# Side-chain swaps in a minibinder for a JAB domain-containing protein

The surface covered by the binder lay on a JAB domain-containing protein from Pirellulaceae, and took in parts of two helices, neighbouring strands and several loops rich in acidic residues. The 63-residue minibinder met it with two helices and a C-terminal tail.

Target sequence: MLFPYEYWSECGKFGLQIPEKQQGELISFCRNAGSIETGGILLGRYVEADSCALVTIVTGPPPDSRQTSSAFDRGVNGLQQLLDRLWTKNEAYYLGEWHYHPAQVPTASPQDKLQMQSIAGSQDYACPEPLLVIVSHGGNTTEFHLAVSVHRSKMQPIALK

Starting binder: VDLDAMTWRERIRYFNARLAALKARIAASDGDDRDDLEEELEELKEEMAEYFYARKGGKFPRL

This is the structural model for those sequences.
């Protein structure tokens, strides 16, 4: 297991589970991106009655994304069709975002935080508590680091550990 | 049951329980009972879409 299977806020109200397969997919996307930022969305469902998000699908960047060594602007091409299919087949839905920041510590940028607050407040996402997973290696491509946070509109993000 | 009076988390718990129970009944059934249960499942998924997947015929928004 590359990372912990399970992450929780200190208060115990917010949880995230990332199975080994999805962890491997995240790392594969990051290795393929190299020194370029990348990312995608997290899909799945809530478990543990309602306190924990289980990631069942991780996407790579849509083909219309803008990706540089210092920026990732997630595109949208193909995502609606995927979301429709996964809802129909698996009752899976949007849980949040993941971003790769190759040369940095695994922290959300100010722009990341603003984007997540906007997502949390948007009816179009139907996700008032979206999760953000940040992956980085800080120059050591054999050792990836991961940070998890939950975001809500007009509130500070909460780290899950 | 008044879904609009529930919190978002209460809705997750409510729908997850109903979905799990209905899928278990479908897995244990056959014949005409299965057809009725499959129709009930589709109705439940339409209800869930109002709260978990609200984009009807639209495009998932760009970030």
């Amino acid at each position: 297991m590359l990372f912990p299977y399970e992450y929780w806020s200190e208060c115990g109200k917010f949880g995230l589970q990332i199975p080994e397969k999805q962890q491997g997919e995240l790392i594969s996307f990051c290795r393929n991106a190299g020194s370029i930022e990348t990312g995608g969305i997290l899909l799945g469902r809530y478990v543990e009655a309602d306190s924990c998000a289980l990631v069942t699908i991780v996407t790579g960047p849509p083909p219309d994304s803008r990706q540089t060594s210092s920026a990732f602007d997630r595109g949208v091409n193909g995502l609606q069709q995927l979301l429709d299919r996964l809802w129909t087949k698996n009752e899976a839905y949007y849980l949040g975002e993941w971003h790769y920041h190759p040369a940095q510590v695994p922290t959300a940028s100010p722009q990341d935080k603003l984007q997540m607050q906007s997502i949390a407040g948007s009816q179009d996402y139907a996700c008032p508590e979206p999760l953000l997973v940040i992956v980085s290696h800080g120059g050591n491509t054999t050792e990836f680091h991961l940070a998890v946070s939950v975001h809500r509109s007009k509130m500070q993000p909460i780290a899950l550990k | 049951v008044d879904l609009d009076a529930m919190t978002w988390r209460e809705r997750i718990r409510y729908f997850n329980a109903r979905l799990a129970a209905l899928k278990a009944r479908i897995a244990a059934s056959d014949g005409d009972d299965r057809d009725d249960l499959e129709e009930e499942l589709e109705e439940l998924k339409e209800e869930m879409a109002e709260y978990f997947y609200a984009r009807k015929g639209g495009k998932f928004p760009r970030l």

All structures and outcomes were computed, not measured in the laboratory. Each round swapped binder residues in the current lead, the best design up to that point, and was judged against it.

## Helix 2 and the adjoining tail

Were the binder to take on Lys45Leu, the first round predicted, the result would be a large loss of binding. Lys45, in helix 2, had formed a salt bridge with target Glu91 and a hydrogen bond to the backbone of target Thr88. Leucine could make neither and merely rested against target Asn90, suggesting that the charged tip mattered.

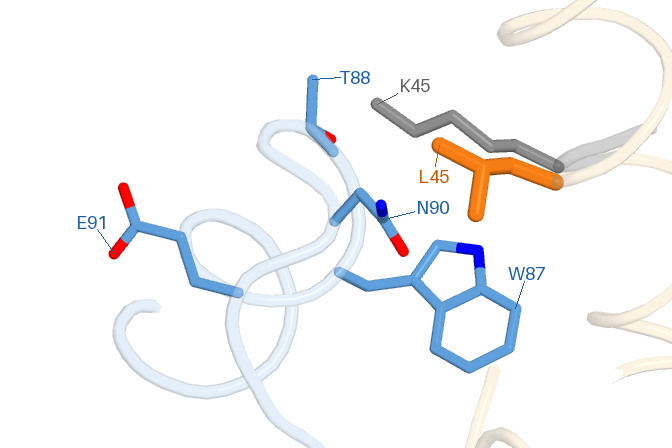
Lys45Leu near target Trp87, Thr88, Asn90 and Glu91, with the old side chain gray, the new one orange and target residues blue. In every panel, a dashed line is a polar contact in that particular model; the discussion ignores those that don't recur across predictions.

In round 2, Arg55Gly likely favored complex formation. The arginine's salt bridge with target Asp124 gave way to backbone hydrogen bonds with target Gln80 and the backbone of Asp124. Glycine, which permits unusual backbone angles, may have let the tail settle closer. This design became the current lead.

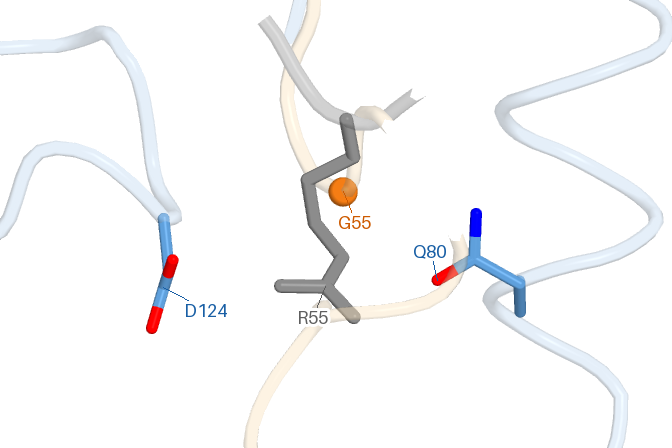
Arg55Gly with target Gln80 and Asp124.

Versus the current lead, Lys45Glu + Tyr51His + Pro61Asp was predicted to bind far worse in round 3, and its placement on the target was uncertain. Tyr51 had only grazed the target, whereas Pro61 had lain against target Asp124 and Tyr125. New acids near target Glu91 and Asp124 could have been repelled, but no swap was tested alone.

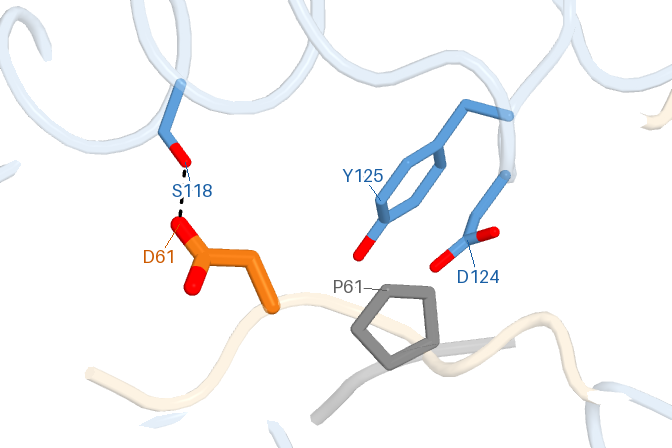
Pro61Asp with target Ser118, Asp124 and Tyr125.

For Tyr53Lys, in round 4, the computed effect on binding was essentially null. Just past helix 2, lysine replaced the tyrosine's hydrogen bond to target Asp84 with a salt bridge and still lay along target Trp87. The exchange appeared even, and the current lead stood.

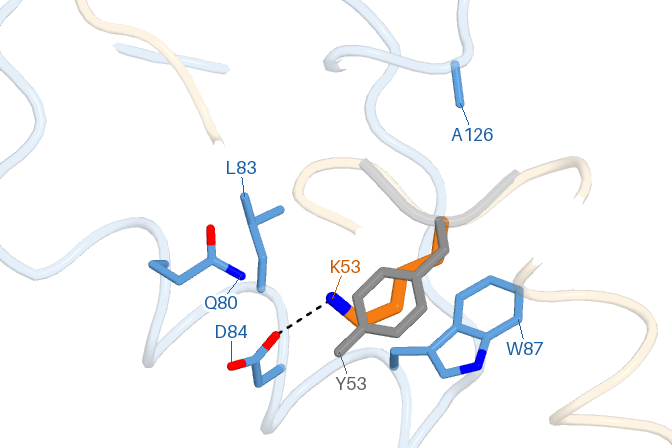
Tyr53Lys with target Gln80, Leu83, Asp84 and Trp87.

Adopting Tyr53Lys + Lys59Tyr + Leu63Ile in round 5 gave a predicted improvement in binding. Lys53 again paired with target Asp84, while Tyr59 kept the backbone hydrogen bond to target Gln80 and added packing against Asp124. The terminal residue left target Arg74, Glu97 and Gln115 for Ser118 and Tyr125, staying against Ile119. Since Tyr53Lys alone had been neutral, the gain probably involved one or both other swaps. All three were carried forward.

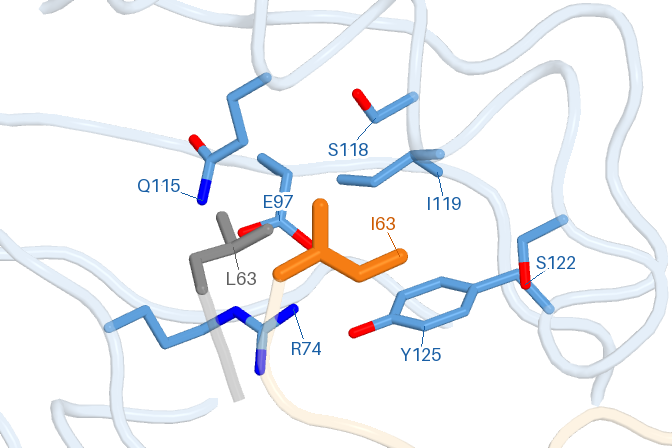
Leu63Ile with target Arg74, Glu97, Gln115, Ser118, Ile119 and Tyr125.

## Helix 1 and the tail

Arg13Leu + Arg62Met, in round 6, likely disfavored complex formation strongly. Arg13, in helix 1, had formed a salt bridge with target Asp50, and Arg62, in the tail, with target Asp64 and Asp73. No dependable binding geometry emerged, plausibly because both ends of the interface had lost a positive charge.

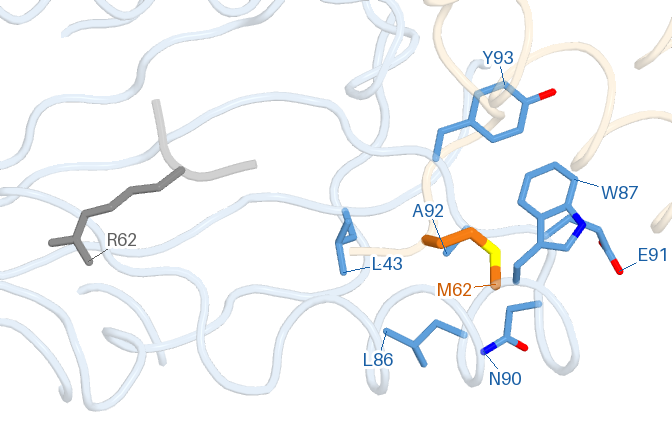
Arg62Met, laid onto the earlier design's pose, with target Leu86, Trp87, Glu91 and Tyr93.

Against the current lead, round 7's Arg13Met + Met48Glu + Phe60Tyr was expected to bind far worse. It removed the same arginine from target Asp50, put an acid where helix 2 had met target Trp87, and added a hydroxyl to a ring nestled among target Leu79, Leu83, Tyr94 and Tyr125. Any of these could have hurt, and the variant could not be placed reliably.

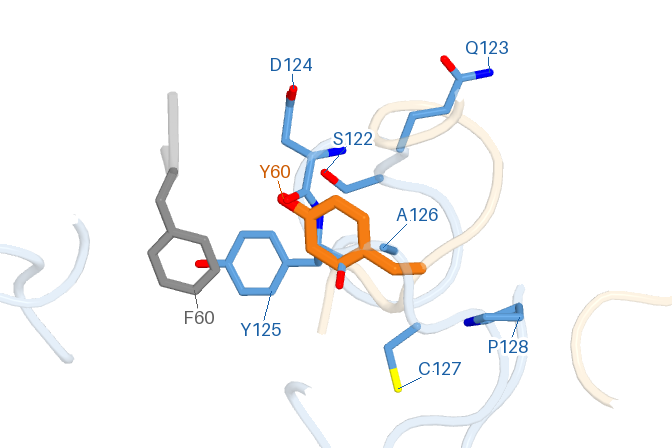
Phe60Tyr, laid onto the earlier design's pose, with target Asp124, Tyr125, Ala126 and Pro128.

The modelled effect of Ala17Pro + Ala54Pro on binding, in round 8, was favorable. Position 17, in helix 1, had no lasting target contact before or after. Position 54 stayed against target Leu83 and exchanged Tyr125 for Tyr94. Proline may have stiffened the start of the tail, although the contacts did not clearly explain the gain. Both prolines entered the current lead.

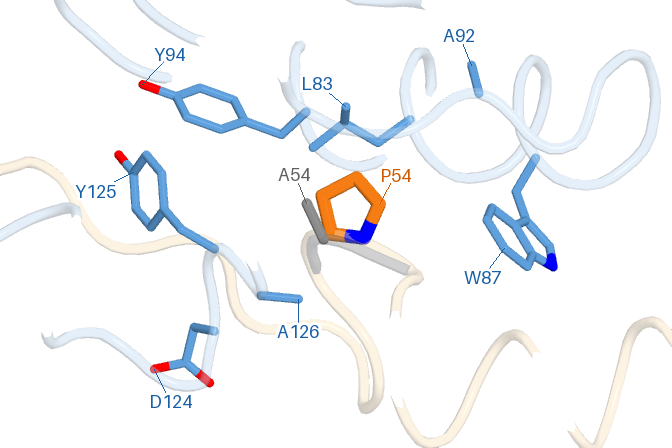
Ala54Pro with target Leu83, Trp87, Tyr94 and Tyr125.

With Lys23Val + Phe60Tyr + Arg62Leu, the result predicted in round 9 was a large loss of binding. Val23, in helix 1, gave up the salt bridge to target Glu91, and Leu62 those to Asp64 and Asp73. Tyr60 lost touch with target Leu79, Leu83 and Tyr94, lying instead against Asp124 and Tyr125. Its hydroxyl may have suited that largely nonpolar pocket poorly, though the lost charges could equally have been responsible.

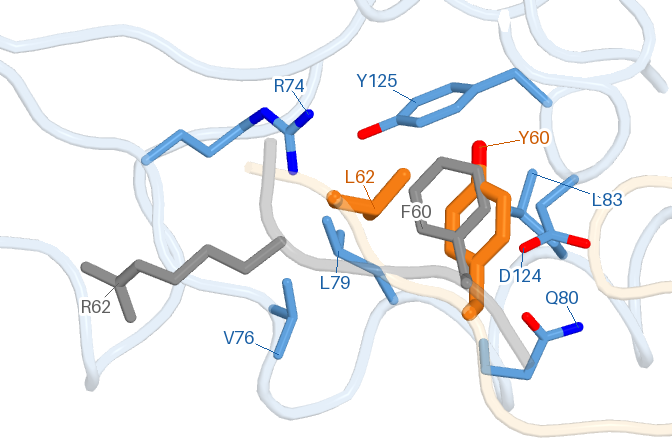
Phe60Tyr and Arg62Leu with target Arg74, Val76, Leu79, Leu83, Asp124 and Tyr125.

In round 10, Phe52Ser + Tyr59Asp + Arg62Phe likely disfavored complex formation. Ser52, in helix 2, still touched target Tyr93 but no longer Trp87, and Asp59 lost the packing against target Asp124. Phe62 lay on target Gly75 and Val76 without the arginine's salt bridges. The new ring apparently did not offset these combined losses.

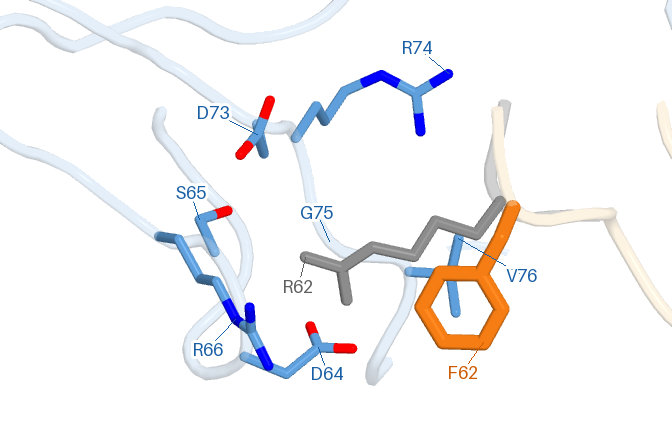
Arg62Phe with target Asp64, Asp73, Gly75 and Val76.

Relative to the current lead, Arg9Ile + Phe52Trp + Pro54Gln was computed to bind far worse in round 11. Arg9, in helix 1, had linked target Asp50, Glu129 and the backbone of Lys13, which isoleucine could not do. The other swaps enlarged the ring facing target Trp87 and Tyr93 and put a polar group by Leu83. With no trustworthy model of the complex, the cause remained open.

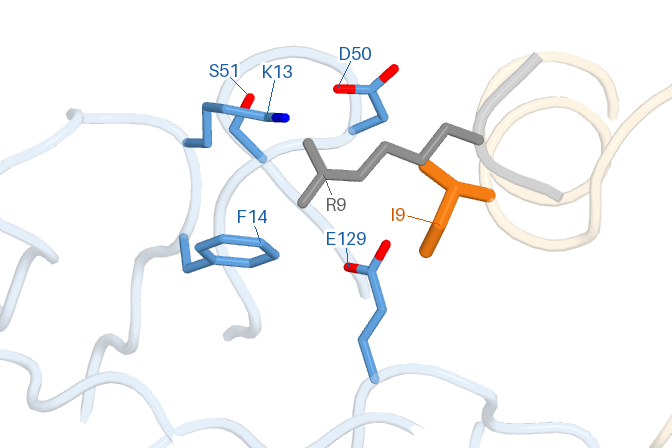
Arg9Ile, laid onto the earlier design's pose, with target Lys13, Phe14, Asp50 and Glu129.

## The rim around target Pro128, Asp124 and Trp87

For Trp8Ile + Gly55Asn, the effect on binding predicted in round 12 was strongly unfavorable. Trp8, in helix 1, had spanned target Tyr46, Pro128 and Glu129, whereas isoleucine reached only Pro128. Asn55 still hydrogen-bonded to target Gln80 and Asp124, but binder Tyr59 lost contact with Asp124, and binder Arg13 with Asp50. Both reduced coverage and a disturbed tail were possible causes.

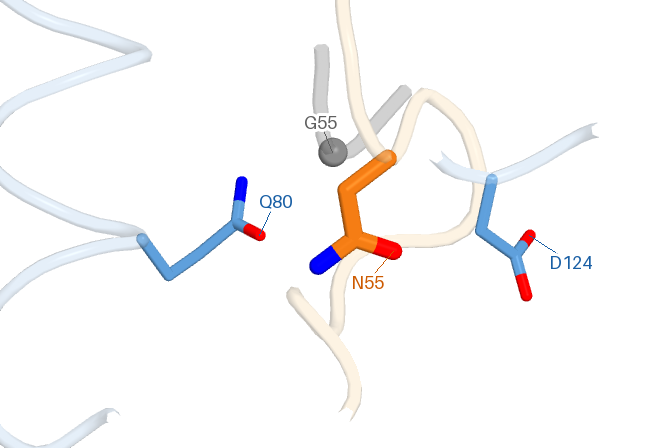
Gly55Asn with target Gln80 and Asp124.

Taking on Trp8Tyr + Arg13Trp + Tyr59Lys in round 13 brought a modelled loss of binding. Tyr8 kept the tryptophan's partners and added a hydrogen bond to target Tyr46. Trp13 bonded to the backbone of target Ala49, but neither it nor binder Arg9 now formed a salt bridge with Asp50, and Lys59 did not pack against target Asp124. These losses may have outweighed the new bonds.

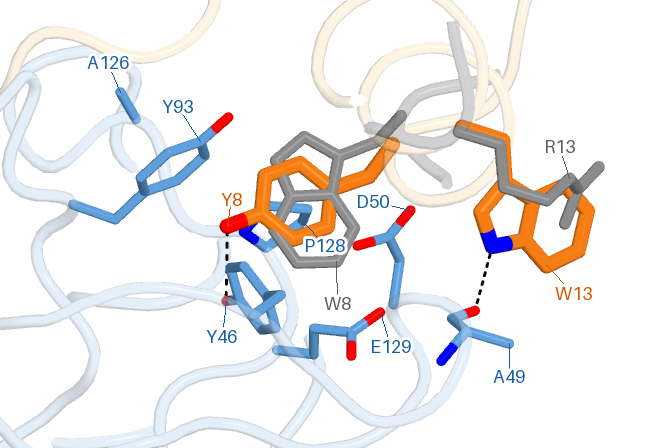
Trp8Tyr and Arg13Trp with target Tyr46, Ala49, Asp50, Pro128 and Glu129.

Tyr59Arg + Pro61Trp, in round 14, likely worked against complex formation. Arg59 only brushed target Gln80 and Asp124, despite a charge complementary to the latter. Trp61 kept the backbone hydrogen bond to target Tyr125 but no longer packed against it, and binder Arg62 lost its salt bridge to Asp73. The tail seemed to sit less snugly.

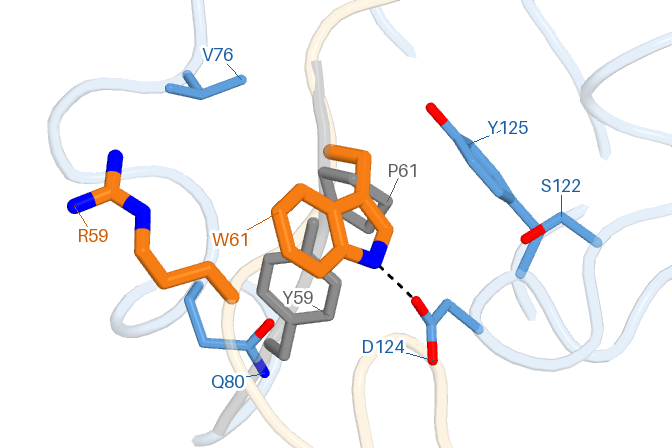
Pro61Trp and Tyr59Arg with target Val76, Gln80, Asp124 and Tyr125.

Compared with the current lead, round 15's Lys45Asn + Phe52Val + Gly58Thr was predicted to bind far worse. Asn45 bonded to the backbone of target Trp87 instead of Thr88 and lost the salt bridge to Glu91, consistent with the first round. Val52 no longer reached target Trp87, while position 58 remained marginal. Helix 1 also lost its salt bridges to target Asp50, so the damage may have been distributed.

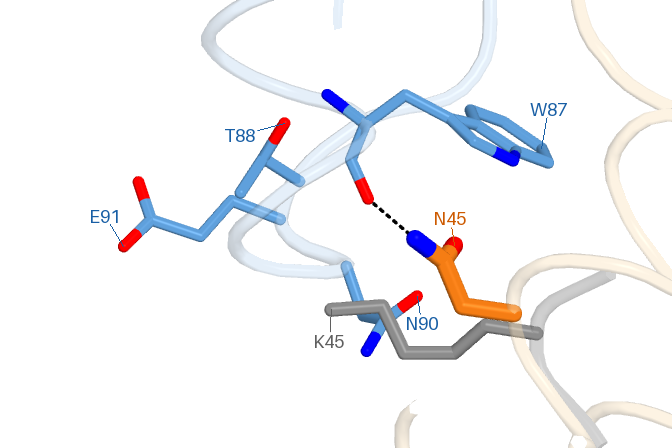
Lys45Asn with target Trp87, Thr88, Asn90 and Glu91.

In round 16, Trp8Asn had an unfavorable computed effect on binding. Asparagine scarcely reached target Pro128 and left Tyr46 and Glu129 altogether. As a lone swap, it showed that the tryptophan contributed in the model, probably through its broad ring.

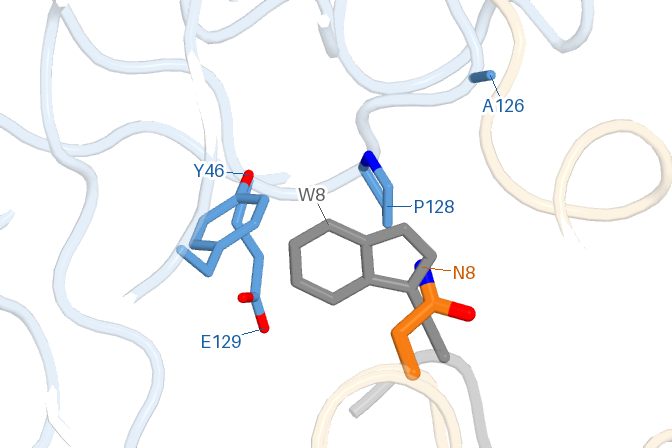
Trp8Asn with target Tyr46, Ala126, Pro128 and Glu129.

Were the binder to carry Pro54Ala + Gly55Pro, round 17 predicted, the result would be a large loss of binding. Ala54 shifted from target Leu83 and Tyr94 to Tyr125. Pro55 packed against target Gln80 and Leu83 but lost both of glycine's backbone hydrogen bonds. Alanine had been tolerated at position 54 earlier, so suspicion fell on the new proline, which lacks an amide hydrogen and restricts the backbone.

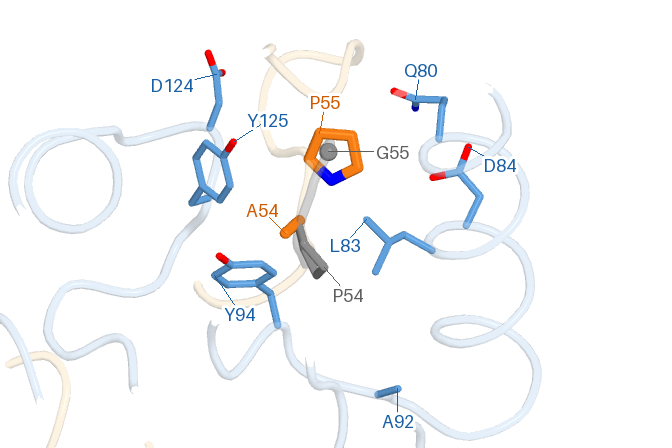
Pro54Ala and Gly55Pro with target Gln80, Leu83, Tyr94, Asp124 and Tyr125.

## The assembled interface

The best design was that of round 8, carrying Ala17Pro + Tyr53Lys + Ala54Pro + Arg55Gly + Lys59Tyr + Leu63Ile. Its interface was modelled with confidence, and it was predicted to bind far better than the starting binder.

Final binder: VDLDAMTWRERIRYFNPRLAALKARIAASDGDDRDDLEEELEELKEEMAEYFKPGKGGYFPRI

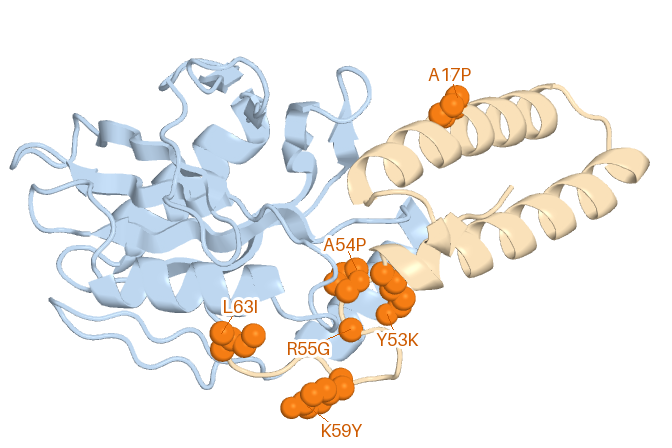
The whole final complex, with the target pale blue, the binder pale orange and side chains differing from the start as orange spheres.

The predictions favored a binder that met this target's acids with positive charge and its nonpolar patches with well-fitted side chains. Single swaps supported lysine at binder position 45, facing target Glu91, tryptophan at 8, over target Tyr46 and Pro128, and glycine at 55, whose backbone bonded to target Gln80 and Asp124. At binder position 53, lysine and tyrosine served about equally.

Combined swaps pointed less firmly to arginines at binder positions 9 and 13 for target Asp50, and at 62 for target Asp64 and Asp73. They also favored phenylalanine at 52 against target Trp87 and Tyr93, and at 60 among target Leu79, Leu83 and Tyr94, in a tail holding Pro54, Tyr59, Pro61 and Ile63. The changes to avoid, on these predictions, were removing those positive charges, placing acids near the target's own, shrinking the aromatic side chains at 8 and 52, and giving position 55 a side chain.